Designing a minibinder against a DUF3081 domain-containing protein

The target is a DUF3081 domain-containing protein from Gammaproteobacteria.

Target sequence: MALDTRVDVHQALRVFQKIQQLGTREDDNYRYKGITATSDYDGYTLILKDDYVTLTILFHSKFKLEYRGAVRLVHFLEQLSDIDRHRAPRKHPD

The starting design is a 64-residue minibinder with three helices: PPLSPEELLRQIVSLLKKVAKKGGEASEEENEELESLLQQFFEEYPGMSSSEGFFYIFKKMRAQ

Structure prediction before any mutation:
């Protein structure tokens, strides 16, 4: 099935950045609208996840996608799309 | 006979809304049905990117 190859990596990167700007920080995680943005300890791997879906963004625009059911994946993609449409207010200091 | 792209889009949105109304948990059969509908939908538009296809799906969901 081609569904697991249908992630827009550039959209996902924009959403990762918006979650860091708009979300609530907890340790090394940022959470916004039910999606958690985090990175691994080396800083080269970016992760967007909810309770059912984990999107791991790797080097050279590669990604790994783990999900429990197509409906949950589509809902995750819908939330990424919705966050991507949100205008970021002012930059927040890290 | 194969469904038209408009009917595929309608059935995809209907399935997503049905699952949402019952609490968001899809059966194995519903997940398989969605994958089949999505495969048919993207096959009807081989030049369409994934972002374009999902844009139409999400736009239709917001309009209903």

The site combines the target's N-terminal segment, including Met1, Ala2, Leu3 and Arg6, with a helical stretch from Ala70 to Arg85. There, nonpolar Val71, Val74 and Leu77 lie beside charged Arg72 and Glu78. All structures and binding outcomes here come from computation, with no experimental data behind them. Each round makes one or more mutations in the current lead, the best binder so far.

1. Does p.Gly24Leu cost us anything in binding to the target? Yes, predicted binding falls sharply. Binder Gly24, in the loop after helix 1, makes a backbone hydrogen bond to target Arg72, whereas the leucine variant cannot be placed reliably. The contacts do not reveal why, and the starting design remains the lead.

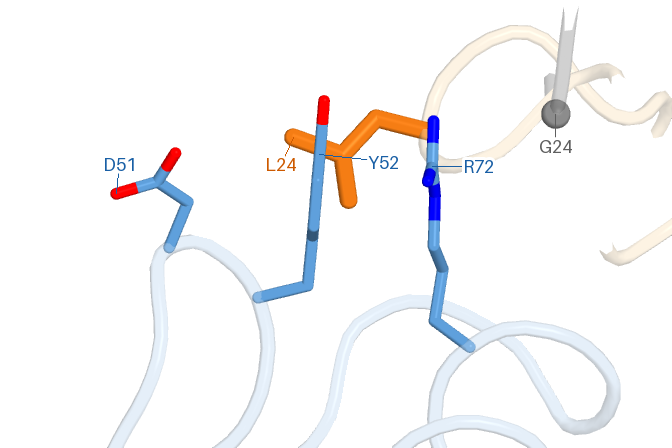
Binder p.Gly24Leu, overlaid on the earlier pose, with the old residue gray, the new one orange, and target Asp51, Tyr52 and Arg72 blue. In every panel, a dashed line is a polar contact in that particular model; the text follows the consensus of the predictions, so the two can differ.

2. Can the variant with p.Gly24Ser, p.Phe54Trp and p.Phe58Ile out-bind the current lead? No, it is predicted to fall far short. Both binder phenylalanines, on helix 3, rest against target Val74 and Leu77, and the variant has no dependable pose. Reshaping this pair may spoil the fit, but the loop mutation could also be responsible.

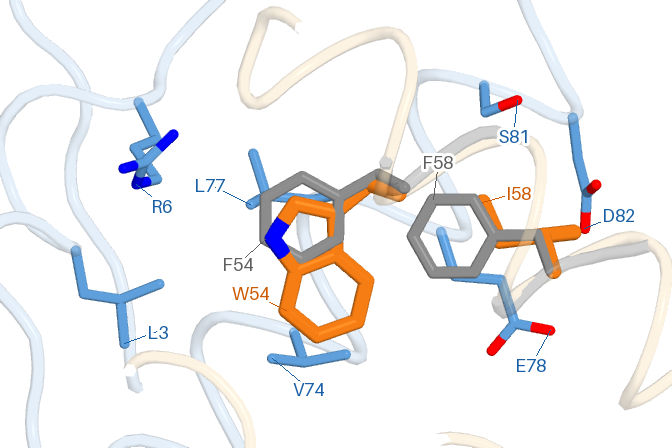
Binder p.Phe54Trp and p.Phe58Ile, overlaid on the earlier pose, near target Val74, Leu77 and Glu78.

3. Compare the p.Phe54Val variant with the current lead: which binds more tightly? The variant, by a wide predicted margin, and it becomes the lead. Binder Phe54 touches target Val74 and Leu77, while Val54 touches Leu77 and Glu78. Binder Phe42 gains packing against target Ala2 and Leu3 and a backbone hydrogen bond to Arg6, although binder Ser51 and Phe58 give up some contacts. The smaller side chain may let the binder settle against the N-terminal segment.

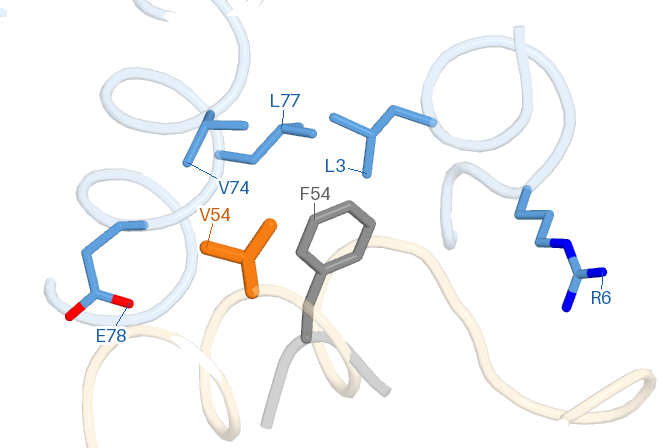
Binder p.Phe54Val with target Leu3, Arg6, Val74, Leu77 and Glu78.

4. True or false: the p.Glu30Asp variant would outperform the current lead in binding. False, the two are predicted to roughly tie. Binder position 30, on helix 2, has no lasting target contact with either acid, which probably explains why shortening it matters little. Glu30 stays.

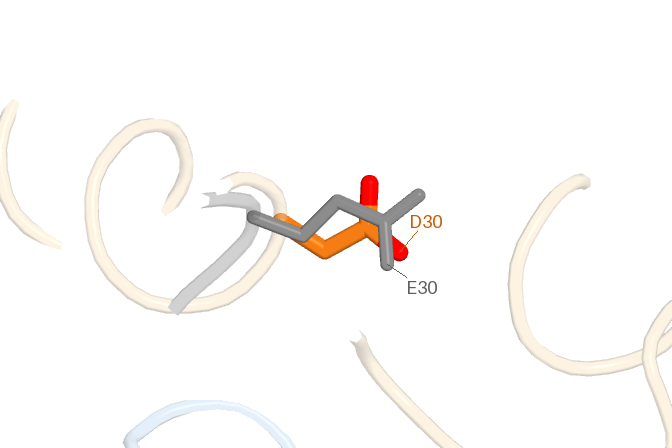
Binder p.Glu30Asp, with no target residue near enough to draw.

5. Should we expect p.Leu34Ile, p.Glu35Val and p.Ser50Tyr to leave binding intact, or change it? Predicted binding changes greatly for the worse. On binder helix 2, Leu34 meets target Ala70 and Val71, and Glu35 meets target Met1 and Ala70. Binder Ser50, on helix 3, hydrogen-bonds to the backbone of target Leu3 and Arg6. No reliable pose emerges for the variant. Tyrosine may be too bulky for so close an approach, though its effect is not isolated.

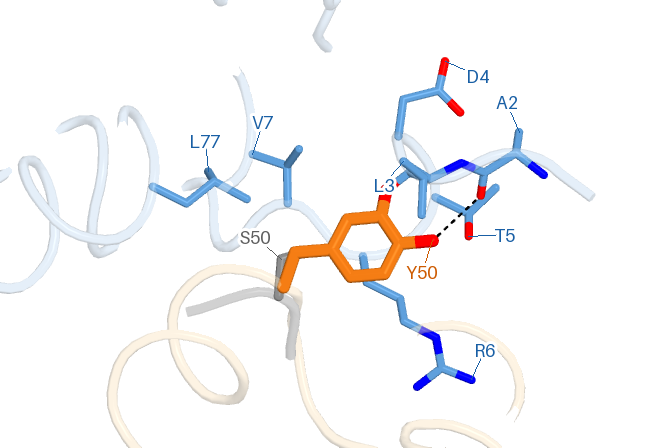
Binder p.Ser50Tyr beside target Ala2 through Val7 and Leu77.

6. Does p.Pro46Gly improve the binder's affinity? No, predicted affinity drops. Binder Pro46, in the loop before helix 3, makes a backbone hydrogen bond to target Arg6. Glycine only grazes that arginine, and binder Tyr45 loses its own bond to it. Proline's rigidity plausibly holds the loop backbone in position.

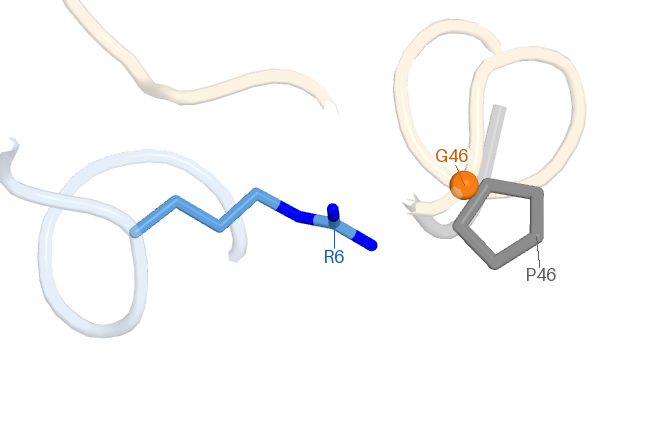
Binder p.Pro46Gly beside target Arg6.

7. Do p.Val19Thr, p.Glu35Lys and p.Glu43Asp cost us any binding? No, predicted binding roughly holds. On binder helix 1, Thr19 keeps the contact that similarly shaped valine makes with target Val71. Binder Lys35 retains target Met1 but not Ala70, and binder position 43 still only brushes target Arg6. Two new hydrogen bonds elsewhere may offset the lost packing. The lead is unchanged.

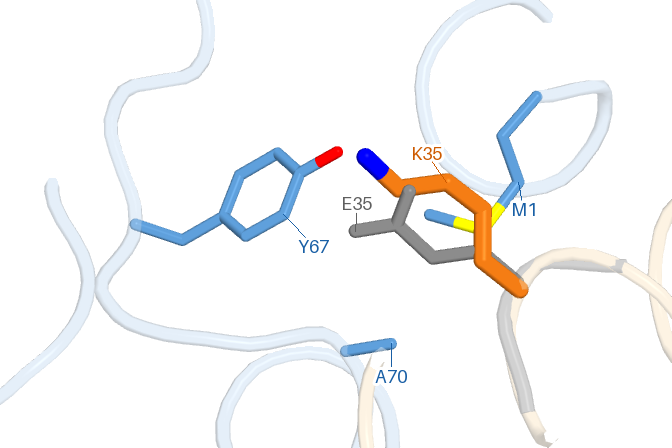
Binder p.Glu35Lys with target Met1, Tyr67 and Ala70.

8. Can the variant with p.Leu16Ile, p.Leu34Gly and p.Phe58Leu out-bind the current lead? No, its modelled binding is far weaker. The pose shifts: binder position 16 trades target Val71 for His75, and position 58 trades target Val74 and His75 for Leu77. Binder Gly34 keeps almost none of leucine's contact with target Ala70 and Val71. Thinner nonpolar packing is a likely cause, but no single mutation can be blamed.

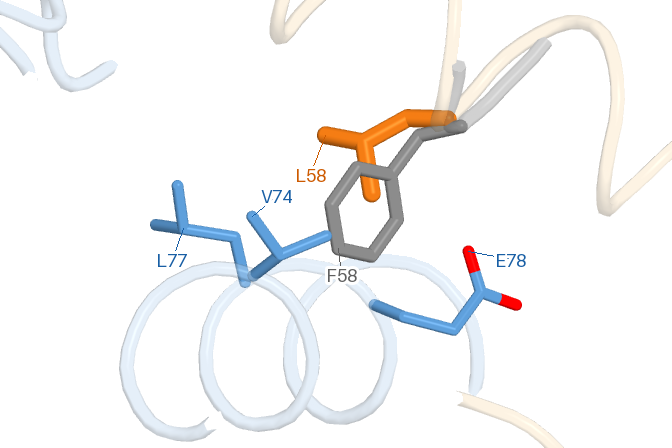
Binder p.Phe58Leu, with the old binder overlaid on the new pose, near target Val74, Leu77 and Glu78.

9. Which binds more tightly, the current lead or the variant with p.Asn31Glu, p.Pro46Leu and p.Ser50Pro? The lead does, by a large predicted margin. Binder Asn31, on helix 2, hydrogen-bonds to the backbone of target Ala70 and Val71, while binder Pro46 and Ser50 bond to target Arg6. The variant finds no convincing placement. Both anchors may suffer, since glutamate is longer than asparagine and proline at 50 lacks a backbone NH.

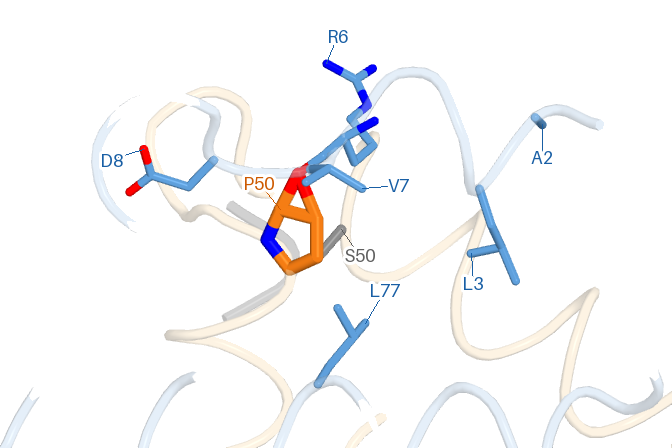
Binder p.Ser50Pro with target Leu3, Arg6, Val7 and Leu77.

10. True or false: the p.Phe58Thr variant would bind better than the current lead. False, it is predicted to underperform. Binder Phe58 spans target Val74, His75 and Glu78, but threonine reaches only Glu78. Binder Leu16 also loses target Val74. A small polar side chain apparently cannot cover the surface that the ring does.

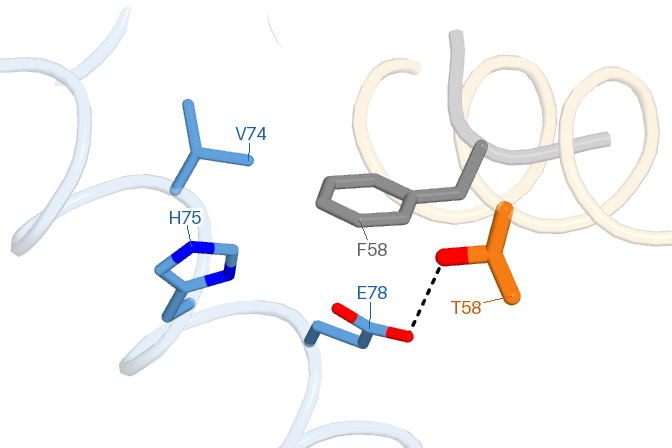
Binder p.Phe58Thr with target Val74, His75 and Glu78.

11. Should we expect p.Glu35Met, p.Met48Trp and p.Ser50Glu to preserve binding, or change it? They change it, and the prediction is much worse. In the lead, binder Glu35 lies against target Met1 and Ala70, while the backbones of loop residue Met48 and of Ser50 bond to target Arg6. The variant's pose is uncertain, so crowding by the larger side chains at 48 and 50 is only a possibility.

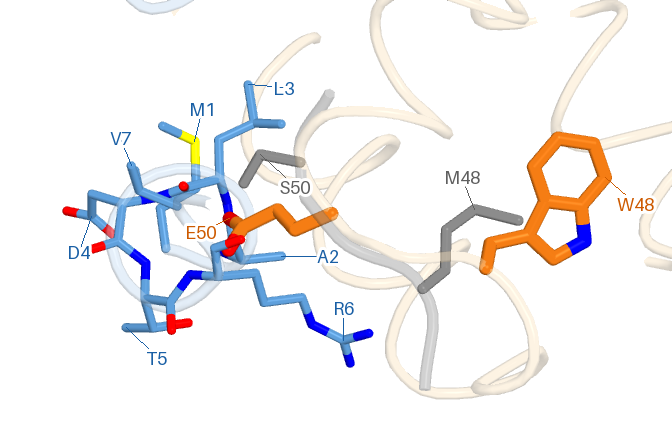
Binder p.Ser50Glu and p.Met48Trp, overlaid on the earlier pose, beside target Met1 through Val7.

12. Do p.Ser51Tyr, p.Phe58Leu and p.Arg62Glu, all on helix 3, improve affinity? No, computed affinity drops steeply. Binder Tyr51 engages target Leu3, Arg6 and Leu77, where serine has only glancing contacts, but binder Tyr45 and Pro46 lose their bonds to Arg6. Binder Leu58 sheds most of the ring's packing, and Glu62 replaces a salt bridge to target Glu78 with a like charge. Together these losses seem to outweigh the gains.

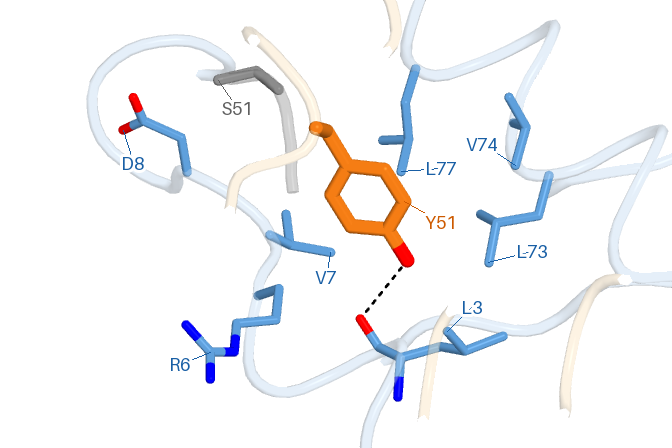
Binder p.Ser51Tyr with target Leu3, Arg6, Asp8 and Leu77.

13. Do p.Gly24Leu, p.Gln39Asp and p.Ser50Ala cost us anything in binding? No, predicted binding improves, and all three pass into the new lead. Binder Leu24 keeps the backbone bond to target Arg72 and adds packing against His75. On binder helix 2, Asp39 hydrogen-bonds to the backbone of target Ala2, which glutamine hardly reaches. Binder Ala50 gives up serine's hydroxyl but keeps its packing and its backbone bond to target Arg6. Credit cannot be divided, and since p.Gly24Leu alone fares badly in round 1, its effect appears to depend on the surrounding sequence.

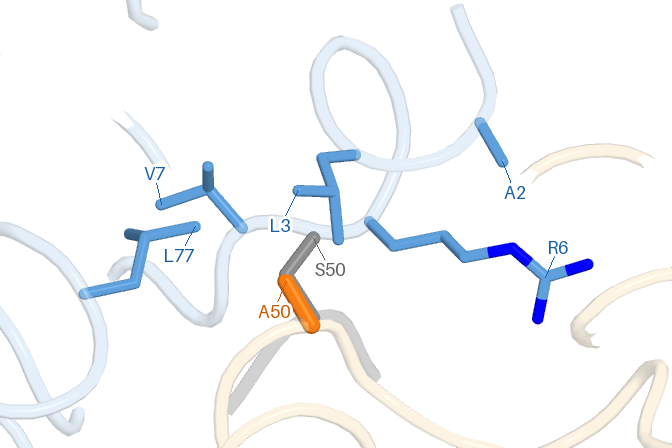
Binder p.Ser50Ala with target Ala2, Leu3, Arg6, Val7 and Leu77.

14. Can the variant with p.Leu34Met, p.Leu38Phe and p.Asp39Ile out-bind the current lead? No, it is predicted to fall short. Binder Met34 and Phe38 keep the leucines' contacts and add target Val74, but binder Leu16 loses that residue. Binder Ile39 drops the hydrogen bond to target Ala2, and binder Phe42 and Tyr45 lose theirs to target Arg6. The extra packing seems not to repay these losses.

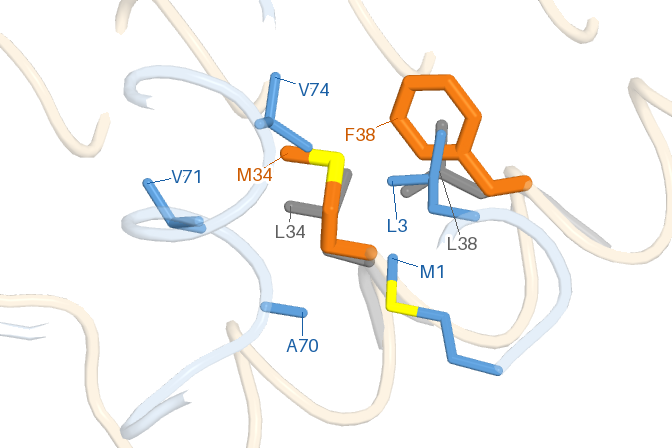
Binder p.Leu34Met and p.Leu38Phe with target Leu3, Ala70, Val71 and Val74.

15. Compare the p.Glu35Gln variant with the current lead: which binds more tightly? The lead is predicted to, by far. Binder Glu35 rests against target Met1 and Ala70, and the glutamine variant has no trustworthy pose. The contacts do not explain this, nor does a simple need for negative charge, since lysine is tolerated alongside other mutations in round 7.

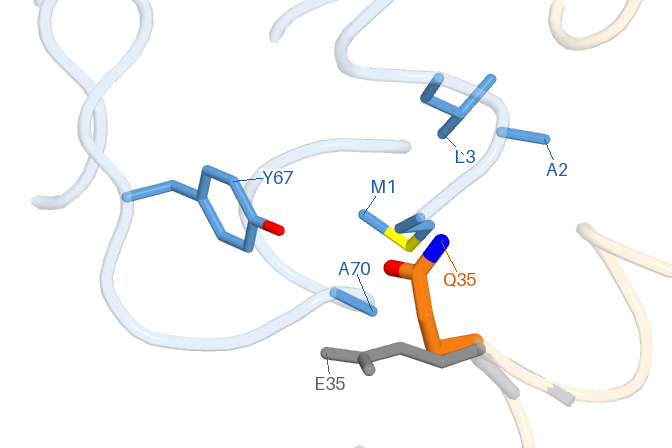
Binder p.Glu35Gln, overlaid on the earlier pose, near target Met1, Tyr67 and Ala70.

16. True or false: the variant with p.Leu16Lys, p.Val19Ile and p.Leu38His would outperform the current lead. False, it is expected to bind far more weakly. Binder Leu16, Val19 and Leu38 touch target Val74, Val71 and Leu3, respectively, and the variant cannot be positioned with confidence. Burying charged or polar groups in this nonpolar patch is probably costly, though the three effects are not separated.

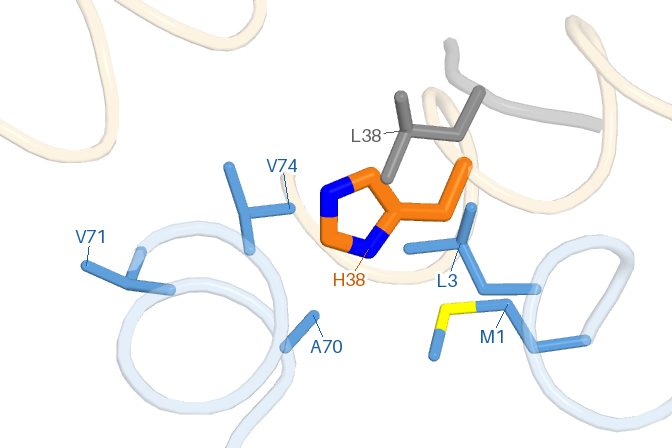
Binder p.Leu38His, overlaid on the earlier pose, near target Leu3, Ala70 and Val74.

17. Should we expect p.Val54Phe to leave binding intact, or change it? Modelled binding becomes much worse. Binder Val54 sits against target Val74, Leu77 and Glu78, whereas phenylalanine exchanges Glu78 for Leu3. Binder Phe42, Pro46 and Phe58 each lose a contact. This reversal agrees with round 3 and suggests that the ring keeps other interface residues from seating well.

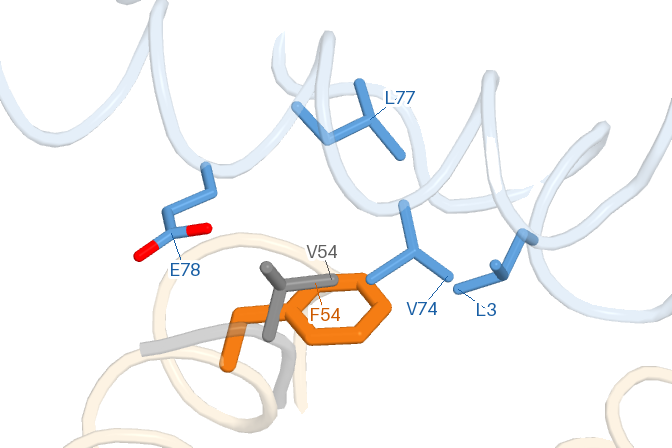
Binder p.Val54Phe with target Leu3, Val74, Leu77 and Glu78.

18. Do p.Ser14Ala, p.Glu35Gln and p.Phe42Val improve affinity? No, predicted affinity falls sharply. Binder Ser14, on helix 1, has no persistent target contact, but Phe42, on helix 2, covers target Ala2, Leu3 and Arg6. The variant yields no reliable pose. Losing the ring may hurt, yet p.Glu35Gln alone already produces a large loss in round 15.

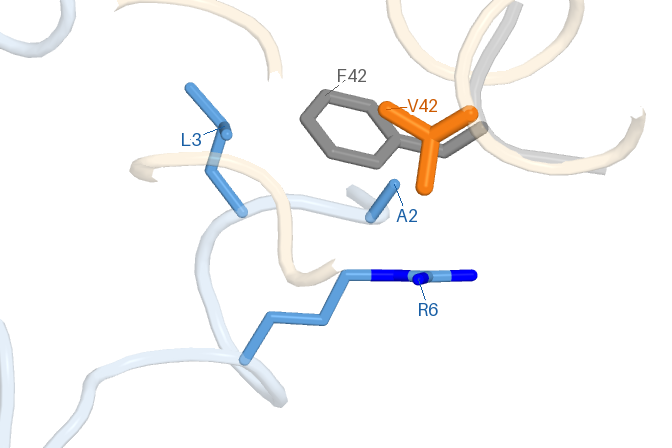
Binder p.Phe42Val, overlaid on the earlier pose, near target Ala2, Leu3 and Arg6.

The best design overall is the lead from round 13, carrying p.Gly24Leu, p.Gln39Asp, p.Ser50Ala and p.Phe54Val. It has a confidently modelled interface and is predicted to bind far better than the start.

Final sequence: PPLSPEELLRQIVSLLKKVAKKGLEASEEENEELESLLDQFFEEYPGMSASEGVFYIFKKMRAQ

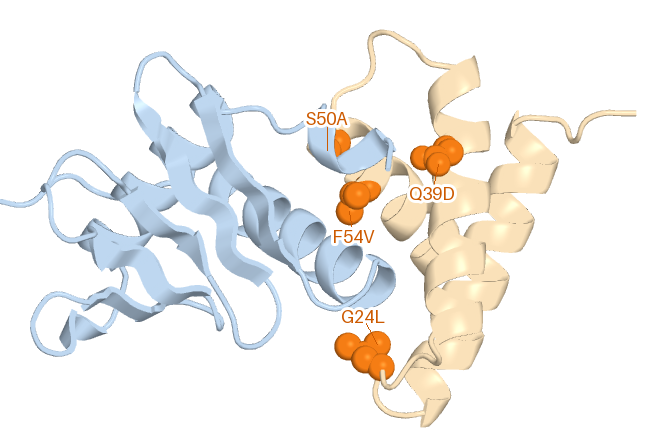
The final complex, with the target pale blue, the binder pale orange and side chains that differ from the start as orange spheres.

Along the target's helix, the predictions favor nonpolar cover for Val71 and Val74 from binder Leu16, Val19, Leu34, Val54 and Phe58. Size matters by position: single mutations favor compact valine over phenylalanine at 54, but phenylalanine over threonine at 58. Around this patch, binder Asn31 bonds to the target backbone, and binder Glu25 and Arg62 form salt bridges with target Arg72 and Glu78.

At the N-terminal segment, the predictions favor a close approach, with binder Leu38 and Phe42 against target Leu3, a small residue at 50, and a rigid Pro46 in the loop whose backbone holds target Arg6. Binder Leu24, Asp39 and Ala50 are supported as a set, and Glu35 is worth keeping although the reason is unclear.

The predictions argue against an aromatic ring at binder position 54, glycine at 46 and glutamine at 35. Less certainly, because the mutations come in groups, they also disfavor bulk or proline at 50, polar groups at 16 and 38, and a negative charge facing target Glu78.